The target was a Rieske 2Fe-2S domain-containing protein from Betaproteobacteria. Its binding site was an acidic surface of strands, short helices and loops, interspersed with nonpolar side chains.

Target sequence: MPWKKVCSLNDLEKDQIAEFDVQGVLVAVVRGENQPVVIPPMCPHLEEPLCEGVCDGRTLTCHKHLWQWDLETGNPMGLAQKPLKRYDSKVEGDTLFALIDQEILYDYE

Starting nanobody: QVQLQESGGGLVQAGGSLRLSCAASGRTDRLRLMGWFRQAPGKEREFVAAVSRYGVKTYYADSVKGRFTISRDNAKNTVFLQMNSLKPEDTAVYYCAGKRLYGGKYGEEDFDYWGKGTQVTVSS

The predicted pose of the binder on its target:
């Protein structure tokens, strides 16, 4: 199962949420206070882009209904009722990789 | 396919104001950001401003901060650039641009869709 290149760390600022197209799979990357986290681009609650939200180093907050998650665990916080799914990721040198077997999707129905 | 159409360019005295509009049509559901670049004669196209799809996030080049304001009307898929305190060095062709992906870099190569441009001329 190949690790796929997502981006250079130079493409990310602290607390930035950015989208990348990884061989046809769209992902979001969040650089909080620790290692970058690679996640599906849409909110677990509704099909709203997480990149419109904010990160405060540890907590990701969705812009629409303010659902929150702990970035390192994916655990819901506050009003959130579903966990934040994440791709396994690692950094080698200045490059972020993610283990992407298939696209992670949420069921909104 | 996304089509971008600029309007509102023209001739204005230094210190004056202009408001540019950019209407998007087609597959606009795939635009994460819309914004503006400009190109003066003999210069490279440079980033001016951008706004996220829901208007929550805005970005400005240092040269225009405090003078230009970008805004977005999602109901009409239209982005506006309010340009105040205009200077002769703001003279350029202004291009509306669209970006499929949030974040990353804001260079010319990072935007996916382009309008035809509208001329802004600021006289001294």
């Amino acid at each position: 199962m190949p690790w796929k290149k997502v981006c250079s760390l130079n493409d990310l600022e602290k607390d930035q949420i950015a989208e990348f197209d990884v061989q046809g799979v769209l992902v979001a990357v969040v650089r909080g206070e620790n290692q970058p986290v690679v996640i599906p681009p849409m909110c677990p609650h509704l099909e709203e882009p997480l990149c419109e939200g904010v990160c405060d180093g540890r907590t990701l907050t969705c812009h629409k209904h303010l659902w929150q998650w702990d970035l390192e665990t994916g655990n819901p916080m506050g009003l959130a009722q579903k966990p934040l799914k994440r791709y396994d990721s690692k950094v080698e040198g200045d490059t972020l990789f993610a283990l992407i077997d298939q696209e992670i999707l949420y069921d909104y129905e | 396919q996304v089509q971008l159409q600029e309007s509102g360019g023209g001739l204005v005295q230094a210190g004056g104001s202009l408001r540019l509009s950019c209407a998007a049509s087609g597959r606009t559901d795939r635009l994460r950001l819309m914004g503006w670049f400009r190109q003066a004669p003999g210069k490279e196209r440079e980033f001016v401003a951008a706004v996220s799809r829901y208007g929550v996030k805005t970005y400005y080049a240092d040269s225009v901060k405090g003078r230009f304001t970008i805004s977005r009307d999602n109901a009409k898929n239209t982005v506006f650039l309010q340009m105040n305190s205009l200077k002769p060095e703001d003279t350029a062709v202004y291009y509306c641009a669209g970006k499929r992906l949030y974040g990353g870099k804001y260079g010319e190569e990072d935007f996916d869709y382009w309008g035809k441009g509208t001329q802004v001329t600021v006289s001294s």

All structures and binding outcomes here were predicted computationally, and none was measured in an assay. Numbering is sequential along each chain and follows no antibody scheme.

Initially, the binder's CDR2 lay around target Glu52, while CDR1 and CDR3 met the strand carrying target Glu19. Each step edited the best design so far, called the template, and was compared with it.

## Step 1: Gly104Ala

Gly104 in CDR3 only grazed target Asp11, Gln16 and Ala18. With alanine, predicted affinity was about the same, and the template was kept. Ala104 touched target Leu12 and Gln16 and formed a backbone hydrogen bond to Gln16, gains perhaps offset by binder Arg32 losing its packing against target Glu19.

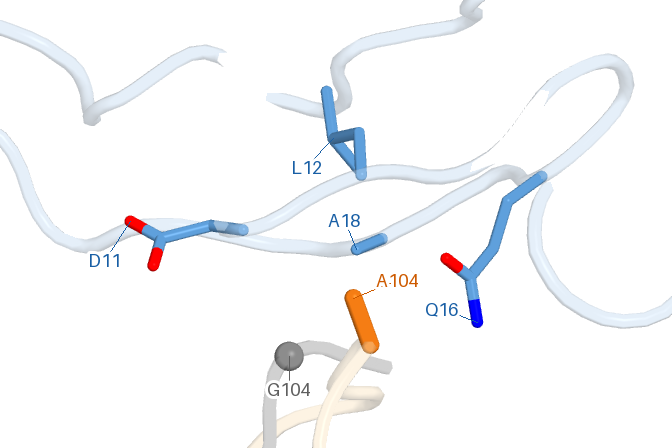
Gly104Ala, with the old residue in gray, the new in orange, and target Asp11, Leu12, Gln16 and Ala18 in blue. These views use one predicted model apiece and draw its polar contacts as dashes; the text follows the consensus of the predictions, so the two can differ.

## Step 2: Val56Ile + Gly103Asn

Val56 in CDR2 lightly contacted target Glu52 and His63, and Gly103 in CDR3 skimmed target Gln16 to Ala18. The pair ranked lower and was dropped. Ile56 rested against target His63 and the Asn103 backbone bonded to target Gln16, but binder Tyr102 lost packing and its hydrogen bond to target Glu52. Either edit could have been responsible.

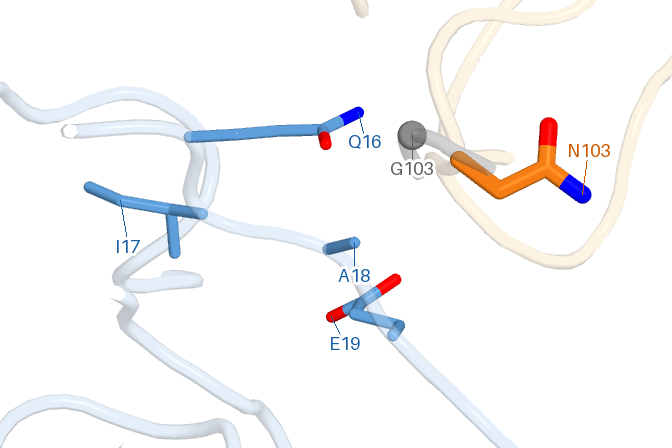
Gly103Asn beside target Gln16, Ile17, Ala18 and Glu19.

## Step 3: Arg53Pro

Arg53 in CDR2 hydrogen-bonded to target Glu52 through its backbone. Proline left predicted binding essentially unchanged and was not adopted. Lacking an amide hydrogen, it packed against Glu52 instead, while binder Tyr102 lost contact with target Pro49 and Glu52. The arginine side chain apparently contributed little.

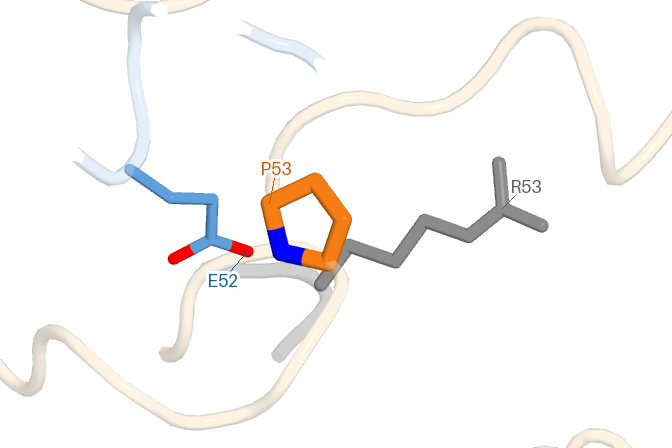
Arg53Pro next to target Glu52.

## Step 4: Arg32Leu + Leu101Asn

Arg32 in CDR1 formed a salt bridge with target Glu19, and Leu101 in CDR3 lay against target Glu19 and Phe20. Predicted binding was far weaker, so the template stood. The variant could not be placed reliably on the target. Losing a charge pair and a nonpolar contact was a plausible cause, though their effects were not separated.

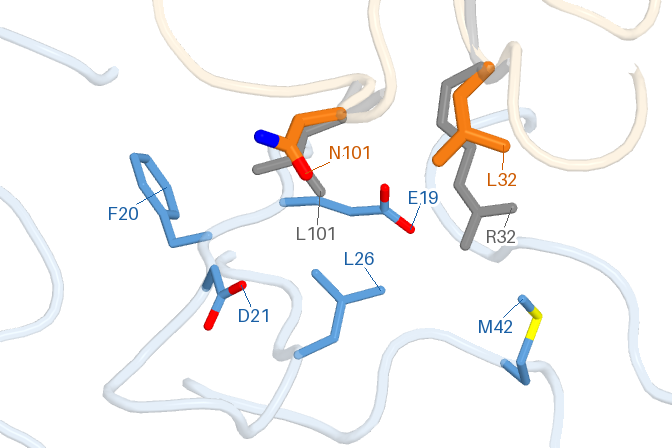
Arg32Leu + Leu101Asn laid onto the template's pose, near target Glu19, Phe20 and Asp21.

## Step 5: Lys57Leu

Lys57 in CDR2 hydrogen-bonded to the backbone of target Cys51 and Gly53 and lay along target Glu52. Leucine was computed to be strongly unfavorable and was rejected. No dependable binding geometry emerged, suggesting that the lysine's amino group anchored the loop in a way a hydrocarbon side chain could not.

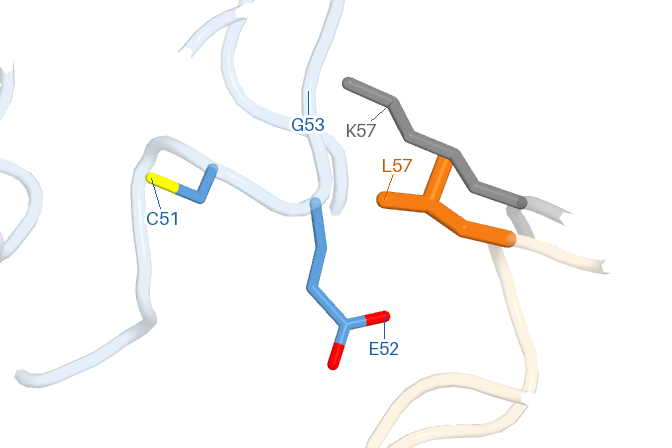
Lys57Leu with target Cys51, Glu52 and Gly53.

## Step 6: Arg53Trp + Tyr54Arg

Binder Arg53 and Tyr54 both made backbone hydrogen bonds to target Glu52, and Tyr54 also touched target Pro49, Glu52 and His63. The variant was predicted to bind better and became the template.

Arg54 kept the tyrosine's contacts and added a salt bridge to target Glu48. Trp53 kept its backbone bond and settled against target Pro49, while binder Tyr102 exchanged target Pro49 and Glu52 for Ile17. Reversing the order of the aromatic and basic residues probably gave each a suitable partner, but neither edit was tested alone.

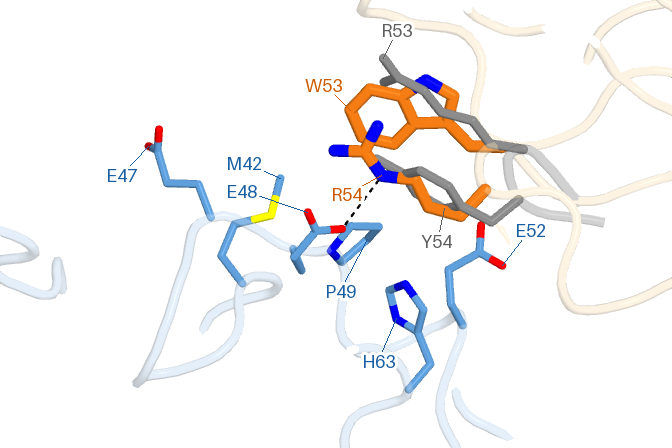
Arg53Trp + Tyr54Arg among target Met42, Glu48, Pro49, Glu52 and His63.

## Step 7: Ser52Val + Tyr102Ile

Binder Ser52 hydrogen-bonded to target Glu52. Tyr102 in CDR3 contacted target Ile17, Glu19 and Cys51 and paired its backbone with that of Glu19. This combination ranked far lower and was discarded. Its placement was uncertain, and loss of the serine hydroxyl, the aromatic ring or both may have been the cause.

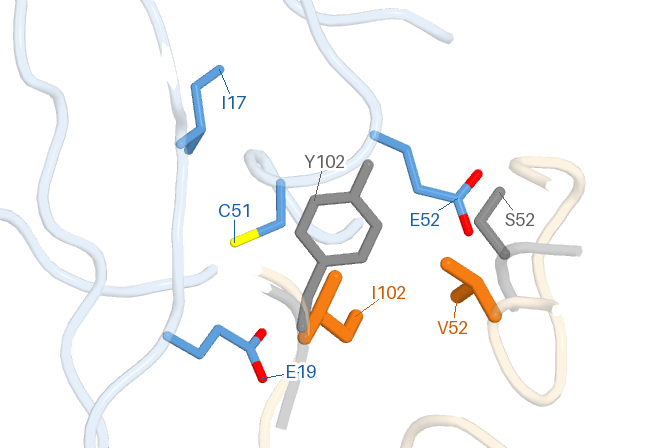
Ser52Val + Tyr102Ile with target Ile17, Glu19, Cys51 and Glu52.

## Step 8: Tyr102Arg

Binder Tyr102, seated against target Ile17, Glu19 and Cys51, was next replaced alone. Predicted affinity was lower, and tyrosine stayed. Arg102 kept the backbone bonds to Glu19 and hydrogen-bonded to the backbone of Ile17 and Cys51, but no longer packed against Ile17 or Glu19. Even on an acidic target, this spot seemed to prefer a ring to a positive charge.

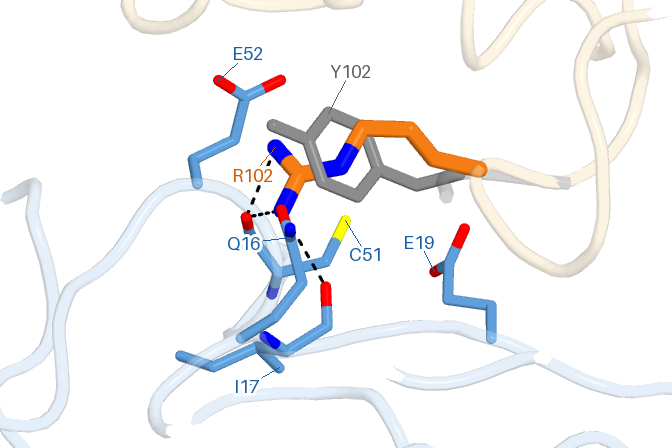
Tyr102Arg near target Ile17, Glu19 and Cys51.

## Step 9: Gly104Glu

In this template, binder Gly104 had no persistent target contact. Glutamate was computed to be favorable and was carried forward. It lay against target Gln16 and hydrogen-bonded to it. Binder Leu101 also reached target Asp21 and Leu26, and binder Lys105 regained a salt bridge to target Asp11 seen in the starting design. Pairing the carboxylate with a neutral amide may have steadied CDR3.

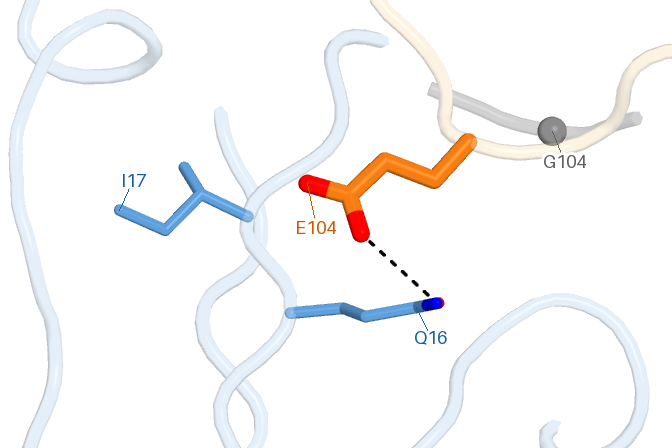
Gly104Glu beside target Gln16 and Ile17.

## Step 10: Ser52Arg + Val56Ala

In CDR2, Ser52 hydrogen-bonded to target Glu52, and Val56 now rested on target Glu52 and His63. The variant was predicted to bind far worse and was set aside. It gave no trustworthy complex. Arginine may have been too bulky despite its complementary charge, and alanine may have removed useful packing.

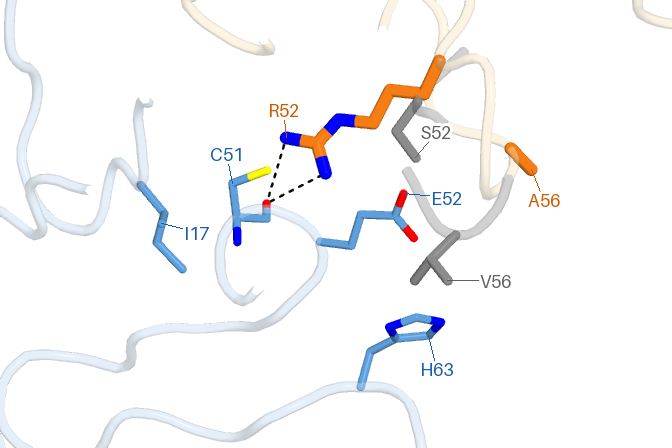
Ser52Arg + Val56Ala with target Ile17, Cys51, Glu52 and His63.

## Step 11: Arg32Trp + Trp53Ile + Leu101His + Tyr102Gln

Binder Arg32, Leu101 and Tyr102 surrounded target Glu19, while binder Trp53 covered target Pro49. Predicted affinity was much lower, leaving the template unchanged. New contacts could not be assigned with confidence. The edits removed a salt bridge and altered several packing residues at once, so none could be singled out.

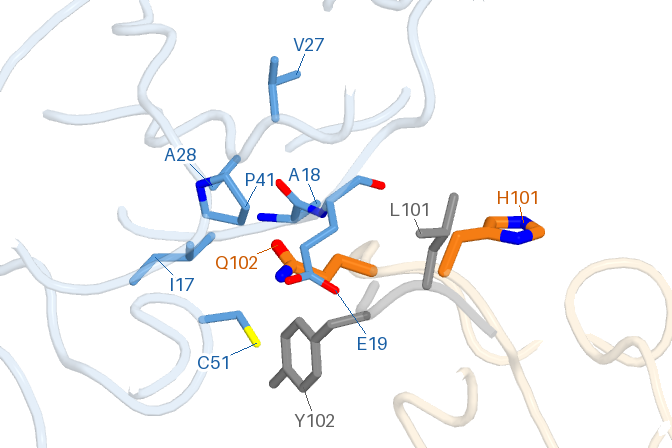
Leu101His + Tyr102Gln laid onto the template's pose, near target Ile17, Ala18, Glu19 and Cys51.

## Step 12: Val56Tyr

Binder Val56 sat against target Glu52 and His63. Tyrosine ranked about level, and valine was retained. Tyr56 kept both contacts and added a backbone hydrogen bond to Glu52, suggesting room for a larger residue but little benefit from one.

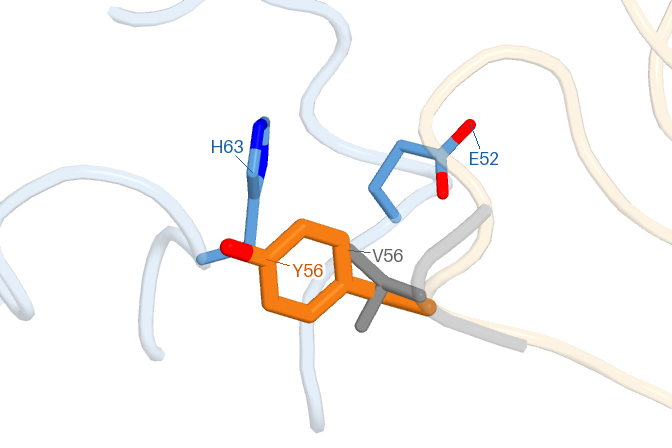
Val56Tyr next to target Glu52 and His63.

## Step 13: Leu33Gln + Tyr102Phe + Gly103Ser + Tyr106Leu

Binder Leu33 and Tyr106 made no lasting target contact, Gly103 brushed target Ala18, and Tyr102 lay against target Ile17, Glu19 and Cys51. Predicted binding was stronger, and all four edits entered the template.

Phe102 reproduced the tyrosine's contacts, so the hydroxyl appeared dispensable. Ser103 still only brushed Ala18, and Gln33 and Leu106 gained no stable partner. Binder Leu101 lost contact with target Leu26, and binder Glu104 lost its hydrogen bond to target Gln16. The contacts did not explain the gain.

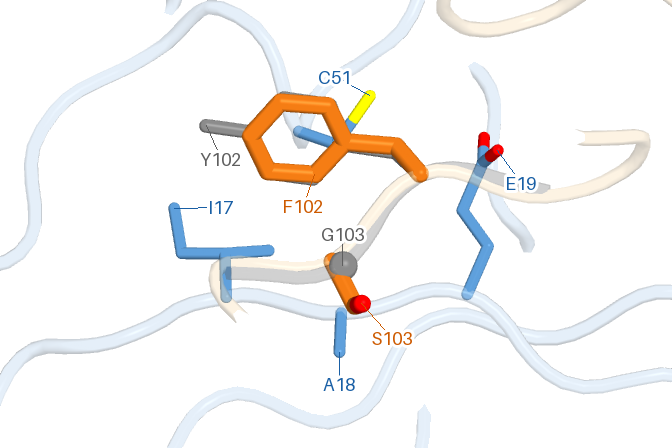
Tyr102Phe + Gly103Ser with target Ile17, Ala18, Glu19 and Cys51.

## Step 14: Gln33Leu + Trp53Arg + Arg54Tyr + Ser103Gly

These edits restored four starting residues. Binder Trp53 had lain against target Met42 and Pro49, and Arg54 had paired with target Glu48, whereas Gln33 and Ser103 made little or no contact. The reversion ranked far lower and was not kept.

The tryptophan packing and the salt bridge disappeared, and binder Val56 lost its hold on target Glu52. In line with step 6, this pointed to the CDR2 pair, although the other reversions may have contributed.

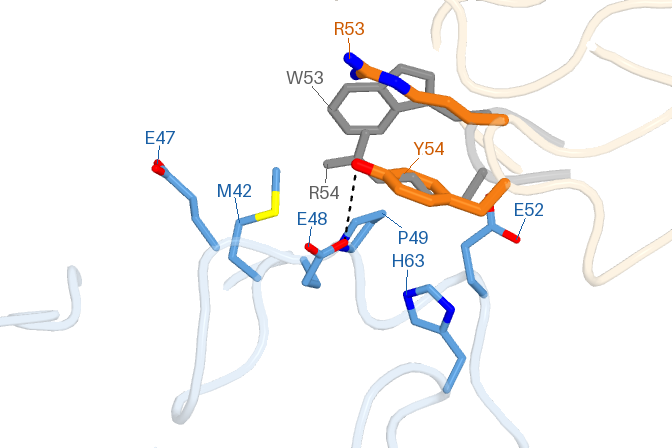
Trp53Arg + Arg54Tyr among target Met42, Glu48, Pro49, Glu52 and His63.

## Step 15: Val56Tyr + Phe102Ile

Binder Val56 contacted target Glu52 and His63, and Phe102 contacted target Ile17, Glu19 and Cys51. Together the edits were computed to be highly unfavorable, and both were dropped. Tyr56 preserved the valine's contacts, but Ile102 traded target Ile17 for Pro49, and binder Arg54 and Leu101 lost some packing. Since Val56Tyr had been neutral in an earlier template, loss of the ring at 102 was the likelier cause.

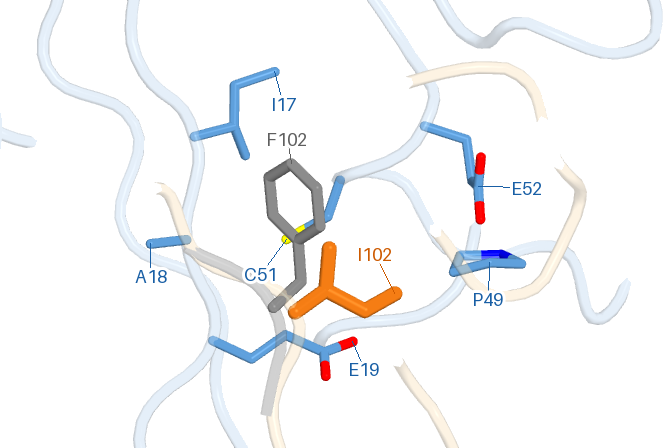
Phe102Ile near target Ile17, Glu19, Pro49 and Cys51.

## Step 16: Phe102Trp

Binder Phe102 was nestled among target Ile17, Glu19 and Cys51. With tryptophan the design was predicted to bind worse, so phenylalanine remained. Trp102 kept the Glu19 and Cys51 contacts but replaced packing against Ile17 with a hydrogen bond to its backbone. As with arginine, a polar bond seemed a poor substitute for that nonpolar fit.

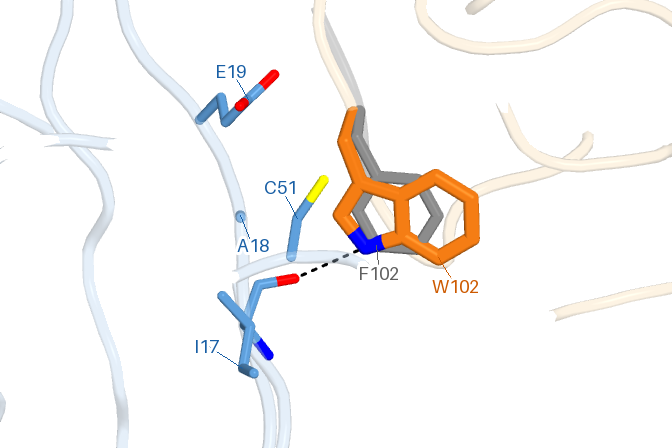
Phe102Trp beside target Ile17, Ala18, Glu19 and Cys51.

## Step 17: Ser52Gln

Binder Ser52 still hydrogen-bonded to target Glu52. Glutamine made predicted binding far weaker and was rejected. No well-defined complex was obtained. Because glutamine can also donate hydrogen bonds, small size probably mattered, consistent with the earlier variants carrying valine or arginine here.

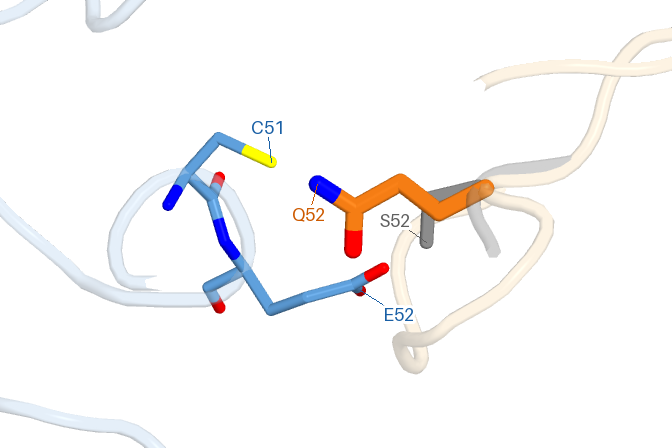
Ser52Gln laid onto the template's pose, with target Cys51 and Glu52.

## The final design and the target's preferences

The best design came from step 13 and ranked far higher than the start. It carried Leu33Gln + Arg53Trp + Tyr54Arg + Tyr102Phe + Gly103Ser + Gly104Glu + Tyr106Leu, and its interface was predicted with confidence.

Final sequence: QVQLQESGGGLVQAGGSLRLSCAASGRTDRLRQMGWFRQAPGKEREFVAAVSWRGVKTYYADSVKGRFTISRDNAKNTVFLQMNSLKPEDTAVYYCAGKRLFSEKLGEEDFDYWGKGTQVTVSS

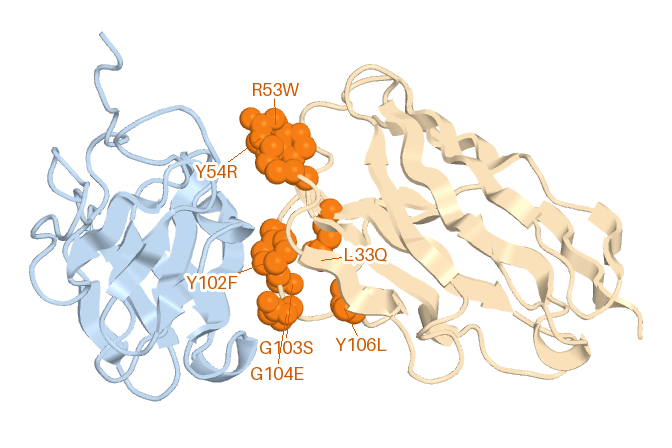
The final complex, with the target in pale blue, the binder in pale orange and side chains that differ from the start as orange spheres.

In CDR2, the predictions favored a small hydroxyl side chain at binder position 52 for target Glu52, and lysine at 57 for the neighboring target backbone. They also favored tryptophan at 53, over target Met42 and Pro49, together with arginine at 54, facing target Glu48.

Along the target strand, the preferred design had a phenyl ring at binder position 102 against target Ile17 and Cys51, with its backbone bonded to target Glu19, and glutamate at 104 beside target Gln16. Binder Leu101 supplied nonpolar contact with target Phe20. Binder Arg32, Arg100 and Lys105 paired with target Glu19, Asp21 and Asp11, respectively, though these salt bridges were not tested individually.

The predictions disfavored enlarging binder Ser52, replacing Lys57 with a nonpolar residue, removing Arg32 and Leu101 together, and giving up packing against target Ile17 at position 102, even in return for extra hydrogen bonds.